Substitutions in a nanobody against a Bacillota ferredoxin

The target is ferredoxin from Bacillota: MGKQINLLYFSATDTTAKVLKGIAQGMGSQAKIYDITLPSGREKEISFDKNDLVIVGAPVYAGRIPAFITEYFSKVKGNNTAAVFIALYGNRDYDDALLELKDTFEKNGFVSVAAGAFIGEHSISRKIAYNRPDEEDIKIANNFGAGIMEKLEAVSDLSNIPAIGVKGNYPYRELHPMIPIKPDTNDDCIYCGICSESCPMAAISFDDPKEIDDTKCIRCNSCVKKCPQNAKEFNNEEMKKRAEVMIANLGHIRKEPELFI

The starting nanobody, numbered sequentially rather than by an antibody scheme, is: QVQLQESGGGLVQPGGSLRLSCAASGFTVSDYFMSWVRQAPGEGREWVSSIGIIGDRTYYADSVKGRFTIARDNVKNTLYLLMDSLKSDDTAVYYCARYDLRALPALASWGQGTQVTVSS

The predicted pose of the binder on its target:
Amino acid sequence: MGKQINLLYFSATDTTAKVLKGIAQGMGSQAKIYDITLPSGREKEISFDKNDLVIVGAPVYAGRIPAFITEYFSKVKGNNTAAVFIALYGNRDYDDALLELKDTFEKNGFVSVAAGAFIGEHSISRKIAYNRPDEEDIKIANNFGAGIMEKLEAVSDLSNIPAIGVKGNYPYRELHPMIPIKPDTNDDCIYCGICSESCPMAAISFDDPKEIDDTKCIRCNSCVKKCPQNAKEFNNEEMKKRAEVMIANLGHIRKEPELFI
Amino acid sequence: QVQLQESGGGLVQPGGSLRLSCAASGFTVSDYFMSWVRQAPGEGREWVSSIGIIGDRTYYADSVKGRFTIARDNVKNTLYLLMDSLKSDDTAVYYCARYDLRALPALASWGQGTQVTVSS
């Protein structure tokens, strides 16, 4: 087949990246990485051609792909380029997000080969989908990668690739503005700068890691999970109440990846 | 593949100065969050200083602020720690660390360390 494998993803807490790398491992080839998680990774225009296979990964927020991610993805150009779409969601539902991801790339010269919805540990609580993607999820990702290669080898021309359909509705479910919420930083903070340097929205001041712009924060939990002193926490009472409801409803449920090939 | 080699340690009198170096191979130092961490005998590791990816911002522990300066030389692919006004409390093995901020936890790759001893 001879296509260059490319991974294009936003992955604030490493769950999306883990799945995409698992798929690439199942393809048996080295992949080129296009990580758009940090703002600097979104500064360059990128394009692909017919010799490329692009595996695209994004998180699900409120049943959609976050708008700033789809805005960037809408600028990514293909030219008869094979594509695979992966949505990462936190055990509730991916709703229209996978369809939205597929539609976004099909407008820009990409040919849909396969898609999947995988589960990741929820940003609101470790008690929801704890440690997902796990070993079994990665085995599924490996096998999916092998299956994608078999599908591609079965055709001589990408124009003959069997079409895929994914779950979701158009028009996509309504997006609502996020209420400004940010984590608090306690006195265990040592001002090391890790959170400021790793924030996907550049919401954390470089001069003072305790200063966070709640209009930019997407509640991805990156800074909470990466702080070596465990100094960051979401203390908003409505978020805490919602997390308790979600744990009660979802904490005992194991969902499996859904694949479209 | 990733290698970090510290040097420049030694014995120095209180009030003295040293420059530590960390030669890197297998990656470009300007692409990573880079740190100095120290460990005194019988103690845990203590973060000393870091230099960031975005705008080359520098970060210092309170115990060294105003006395130590972190820098990097992208041509030589080398991280430095300039230490002035050294105190006996600065006696430790100093390690260079590269952090992968995408990983959870943010995993560090470590060097072998270089001994700094401040004594009369």

All structures and effects here are computed, not measured, and each outcome comes from comparing predicted interfaces.

The first mutant carries I54->T and L104->S, and predicted binding is weaker. In CDR2, T54 keeps the backbone hydrogen bond to target E197 but no longer packs against that residue. In CDR3, leucine lies against target T13, K225 and K226, whereas serine reaches only K225. Binder R102 also loses its salt bridge to target D35. Reduced packing is a plausible cause, and the starting sequence remains the working design.

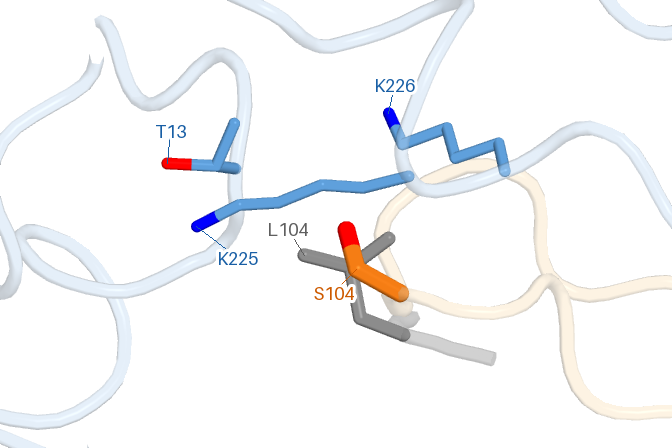
L104->S beside target T13, K225 and K226, with the old side chain gray, the new one orange and target residues blue. Throughout, dashed lines are the polar contacts of just the one model drawn; only those that persist from model to model count as bonds in the text.

With G52->E and R102->Y, predicted binding is much weaker. Binder G52 only grazes target E197, so a glutamate there may bring both crowding and charge repulsion, while tyrosine cannot reproduce the arginine's salt bridge to target D35. The mutant has no reliable modelled position on the target, so either could be responsible.

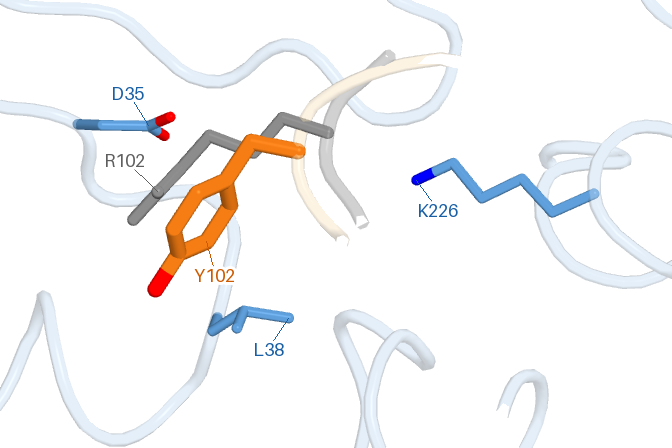
R102->Y, laid onto the earlier design's pose, near target D35, L38 and K226.

Combining S50->T and Y59->T weakens predicted binding sharply. In the working design, S50 brushes target C192, and the Y59 ring covers target C192 and G193 while hydrogen bonding to E197. Threonine is probably too short to do the tyrosine's job, though the mutant complex is too uncertain to show this.

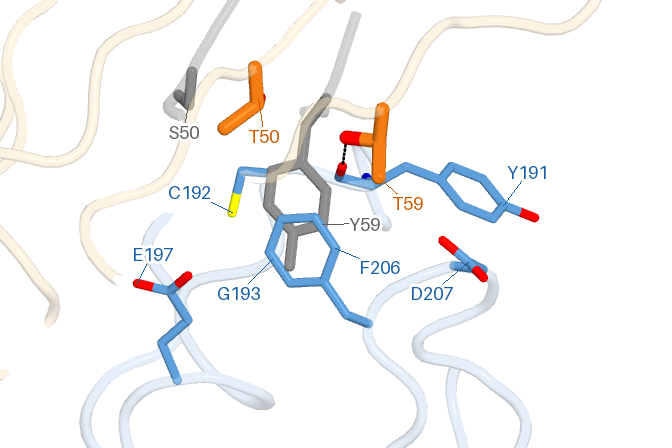
Y59->T and S50->T near target C192, G193 and E197.

Y59->L with L104->T gives stronger predicted binding. L59 gives up the tyrosine's contacts and rests on target F206, a suitable hydrophobic partner, while T104 stays against target K225 and K226. Binder S50 gains a hydrogen bond to the target C192 backbone, and binder R57 a salt bridge to target E197. These gains may outweigh some lost packing and the shift of binder R102 from target D35 toward the like-charged K21. This mutant becomes the working design.

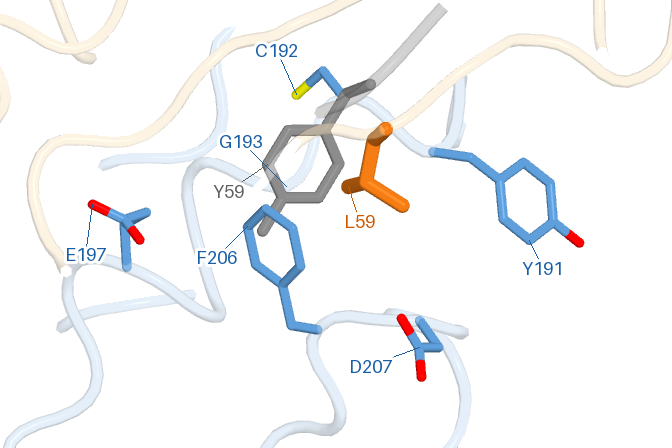
Y59->L among target C192, G193, E197 and F206.

The CDR3 pair Y99->W and L101->V makes predicted binding far weaker. Tryptophan meets target I194 as the tyrosine does, but valine leaves I194 for S198. Binder I54 also loses its packing and backbone hydrogen bond with target E197. The shorter valine may seat the loop less well, and the return of binder R102's salt bridge to target D35 does not compensate.

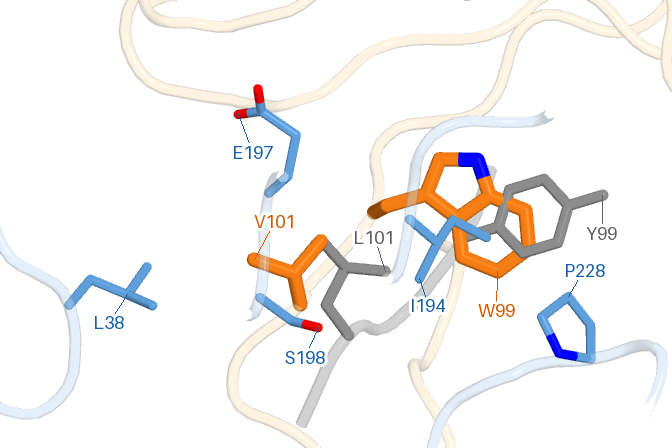
L101->V and Y99->W beside target I194, E197 and S198.

After R57->T and Y99->F, modelled binding is much weaker, and the nanobody cannot be placed with confidence. Binder R57 pairs its charge with target E197 and lies against F206, a combination threonine cannot supply. Phenylalanine keeps the ring that binder Y99 sets against target I194, so the arginine seems the likelier loss.

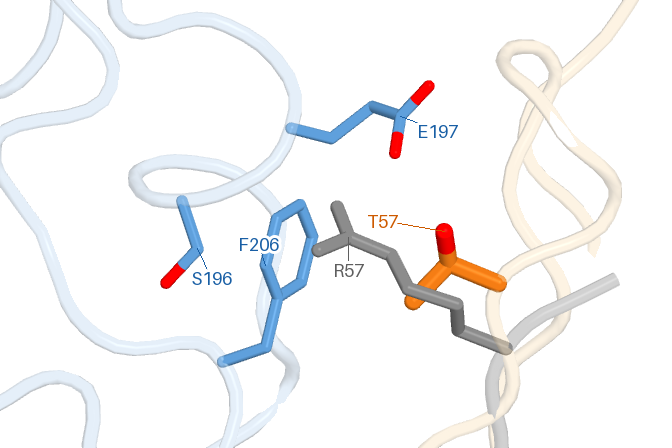
R57->T with target S196, E197 and F206.

The next mutant, R57->D with L59->I, is predicted to bind far more weakly. Aspartate would put a negative charge near target E197 in place of a salt bridge. Isoleucine is as hydrophobic as leucine but branches nearer the backbone, which may alter the fit against target F206. No dependable structure emerges to test either idea.

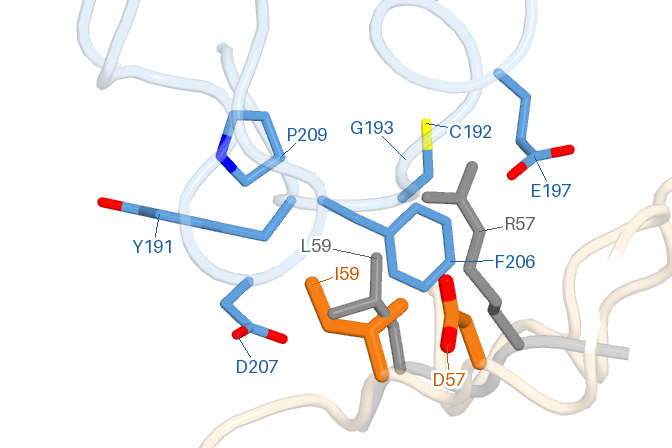
L59->I and R57->D near target C192, E197, F206 and D207.

F33->N together with R57->K greatly weakens predicted binding and leaves the docking uncertain. In CDR1, F33 spreads over target G193, I194 and E197, a surface that a small polar asparagine would cover poorly. Lysine preserves the charge at binder position 57, but that is not enough to sustain this mutant.

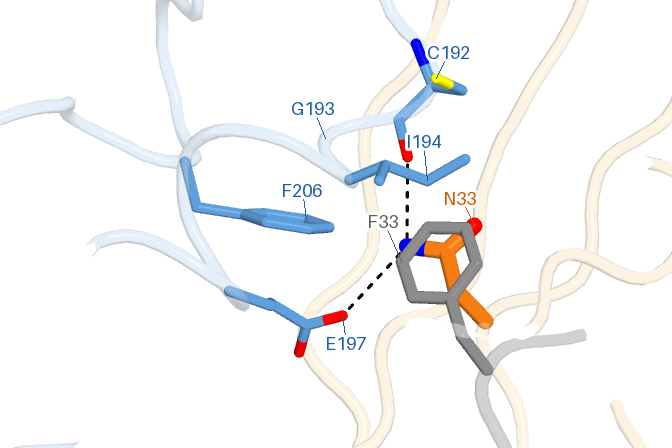
F33->N beside target G193, I194 and E197.

For I53->K and R57->I, the prediction is much weaker binding, with no settled arrangement of the complex. Binder I53 hydrogen bonds to target E197 through its backbone, which lysine could in principle retain. Isoleucine at binder position 57 has neither the charge nor the reach that arginine uses at target E197 and F206, and may be the costlier change.

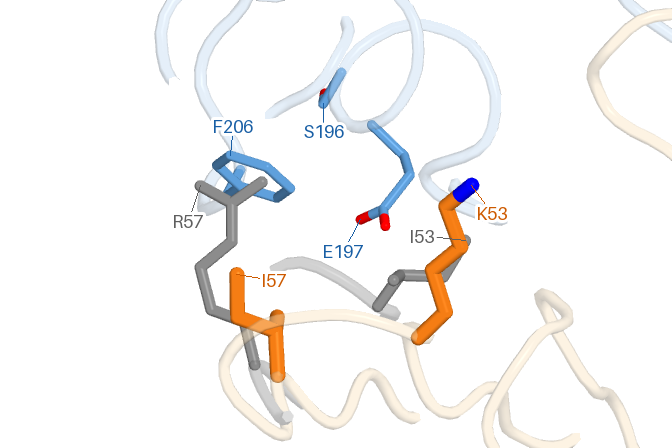
R57->I and I53->K near target S196, E197 and F206.

Introducing R102->G and A106->G leaves predicted binding far weaker. Removing the arginine should relieve repulsion from target K21, but binder A106 touches target I194 and shares a backbone hydrogen bond with K226. Two glycines may make CDR3 too flexible to hold such contacts, although the mutant's placement is too doubtful to confirm it.

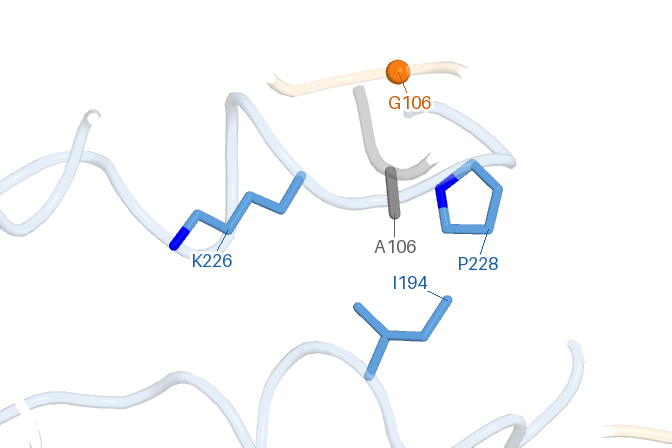
A106->G with target I194, K226 and P228.

L59->R plus L101->Y brings a large drop in predicted binding. The two leucines sit on hydrophobic target residues, L59 on F206 and L101 on I194. A charged arginine and a bulkier tyrosine may fit these spots badly, but the mutant yields no trustworthy contacts to examine.

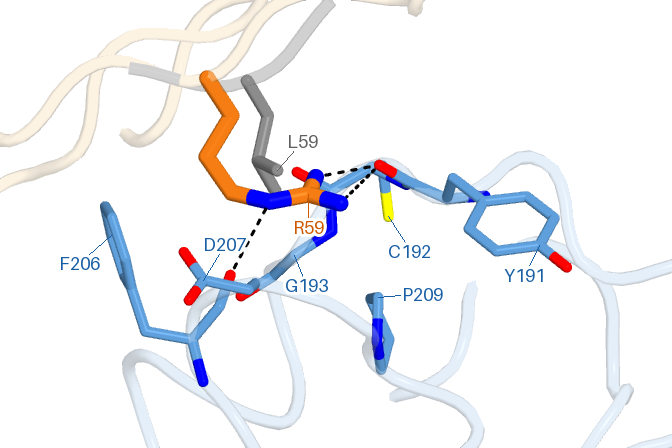
L59->R near target C192, F206 and D207.

With F33->Y and A106->P, predicted binding is stronger. Y33 keeps a ring against target I194 and E197, and its hydroxyl bonds to the target C192 backbone as binder S50 lets go of it. P106 packs against target K226, giving up alanine's backbone hydrogen bond and I194 contact, and may stiffen CDR3. Binder T104 gains packing and a hydrogen bond at target T13, while binder Y99 leaves target I194. The credit cannot be divided, and both substitutions enter the working design.

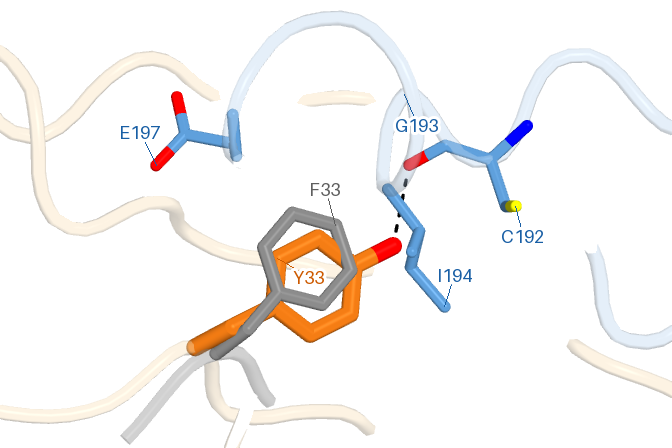
F33->Y beside target C192, G193, I194 and E197.

L59->Y and T104->P together strengthen predicted binding. The restored tyrosine covers target C192 and G193 and hydrogen bonds to E197, which loses its salt bridge with binder R57. P104 stays against target T13 and K225 without threonine's hydrogen bonds to T13 and D14. Binder I54 regains target F206, and the binder R102 backbone bonds to target K226. Better CDR2 packing and a more rigid CDR3 may repay the lost polar contacts. This is now the working design.

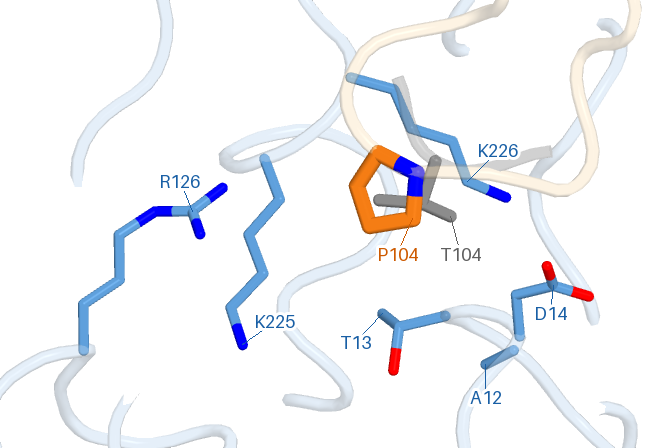
T104->P among target T13, D14, K225 and K226.

A103->S with P104->S leaves predicted binding about the same. Binder residue 103 only skims target D14 and K226 in either form, and S104 keeps proline's contacts with target T13 and K225 while adding K226. Binder R102 moves away from target K21 but loses its backbone bond to K226, changes that may offset each other. The working design is kept.

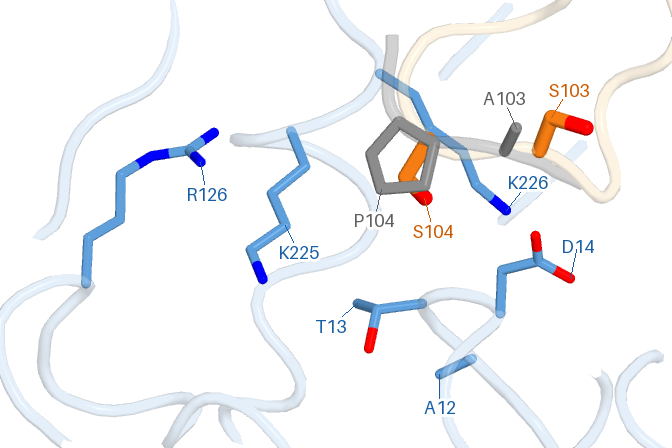
P104->S and A103->S near target T13, D14, K225 and K226.

The mutant bearing Y33->F and P106->G has much weaker predicted binding. F33 still packs on the target, but has no hydroxyl to bond to the C192 backbone. G106 makes no lasting contact where proline meets target K226, and binder R102 loses its backbone bond to that lysine. Both the missing hydroxyl and a looser loop could contribute.

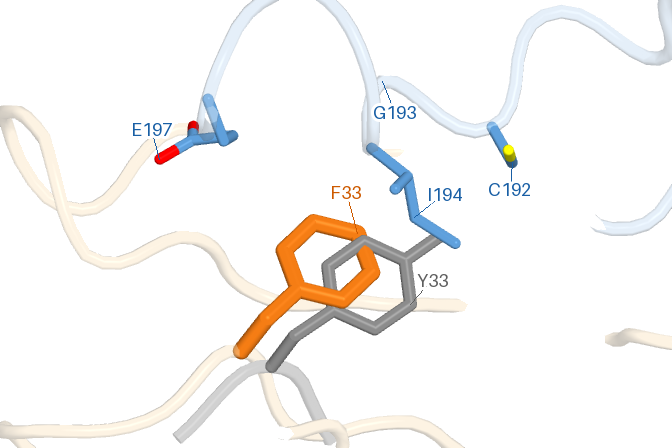
Y33->F with target C192, G193, I194 and E197.

When Y33->F is paired with L101->F, predicted binding is again far weaker. F101 keeps leucine's contact with target I194 and extends to E197 and S198, yet the hydrogen bonds from binder residue 33 to target C192 and from binder R102 to target K226 disappear. The repeated loss points toward the Y33 hydroxyl, though Y33->F is never tested alone.

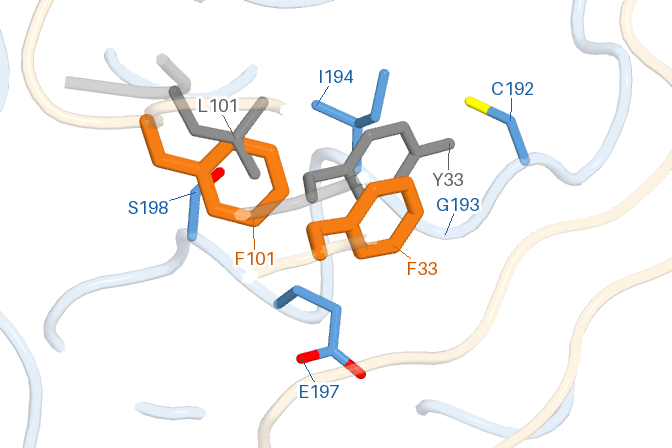
L101->F and Y33->F beside target C192, I194, E197 and S198.

R57->L and Y59->Q weaken predicted binding by a wide margin. Leucine preserves arginine's packing on target F206. Glutamine touches target C192 and bonds to the F206 backbone, but lacks tyrosine's contacts with G193 and E197. Losing that ring and its hydrogen bond to the glutamate is a likely cost, which extra CDR3 contacts with target D14 and K226 do not recover.

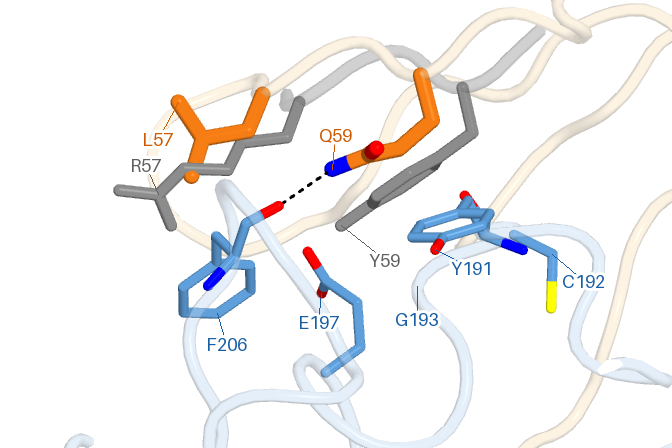
Y59->Q and R57->L near target C192, G193, E197 and F206.

The best design overall is the working design reached through L59->Y and T104->P. It differs from the start by F33->Y, L104->P and A106->P, its interface is modelled with confidence, and its predicted binding is much stronger.

Its sequence is: QVQLQESGGGLVQPGGSLRLSCAASGFTVSDYYMSWVRQAPGEGREWVSSIGIIGDRTYYADSVKGRFTIARDNVKNTLYLLMDSLKSDDTAVYYCARYDLRAPPPLASWGQGTQVTVSS

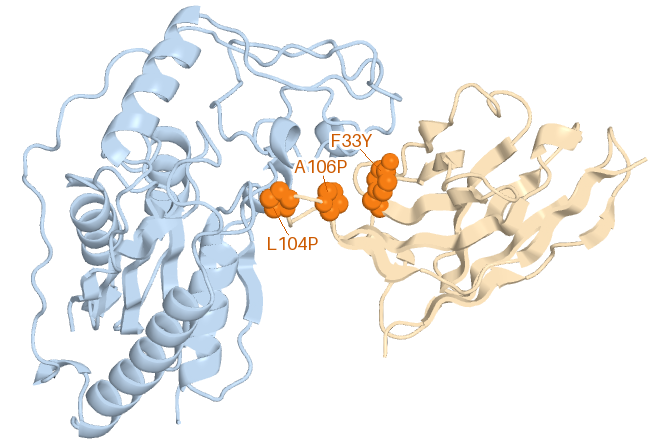
The whole final complex, with the target pale blue, the binder pale orange and side chains that differ from the start as orange spheres.

The predictions favor a binder that surrounds target C192, G193, I194 and E197 with aromatic rings that also hydrogen bond: Y33 to the C192 backbone and Y59 to E197. Leucine can serve at binder position 59, whereas mutants with threonine, isoleucine, arginine or glutamine there fare poorly. Around this core, framework W47 covers target I190 and C192, the backbones of binder I53 and I54 hold target E197, and binder I54 and R57 lie on target F206. Every mutant replacing R57 is predicted to bind much more weakly, even though the best design lacks its salt bridge.

In CDR3, the predictions favor leucine at 101 against target I194, proline at 106 against target K226, and a compact residue such as proline or serine at 104 against target T13 and K225. A salt bridge to target D35 appears dispensable. The changes to avoid are new glycines in CDR3, valine or aromatic rings at 101, acidic residues near target E197, and loss of the ring or hydroxyl at binder position 33. Because the substitutions all come in pairs, these preferences for single positions remain inferences.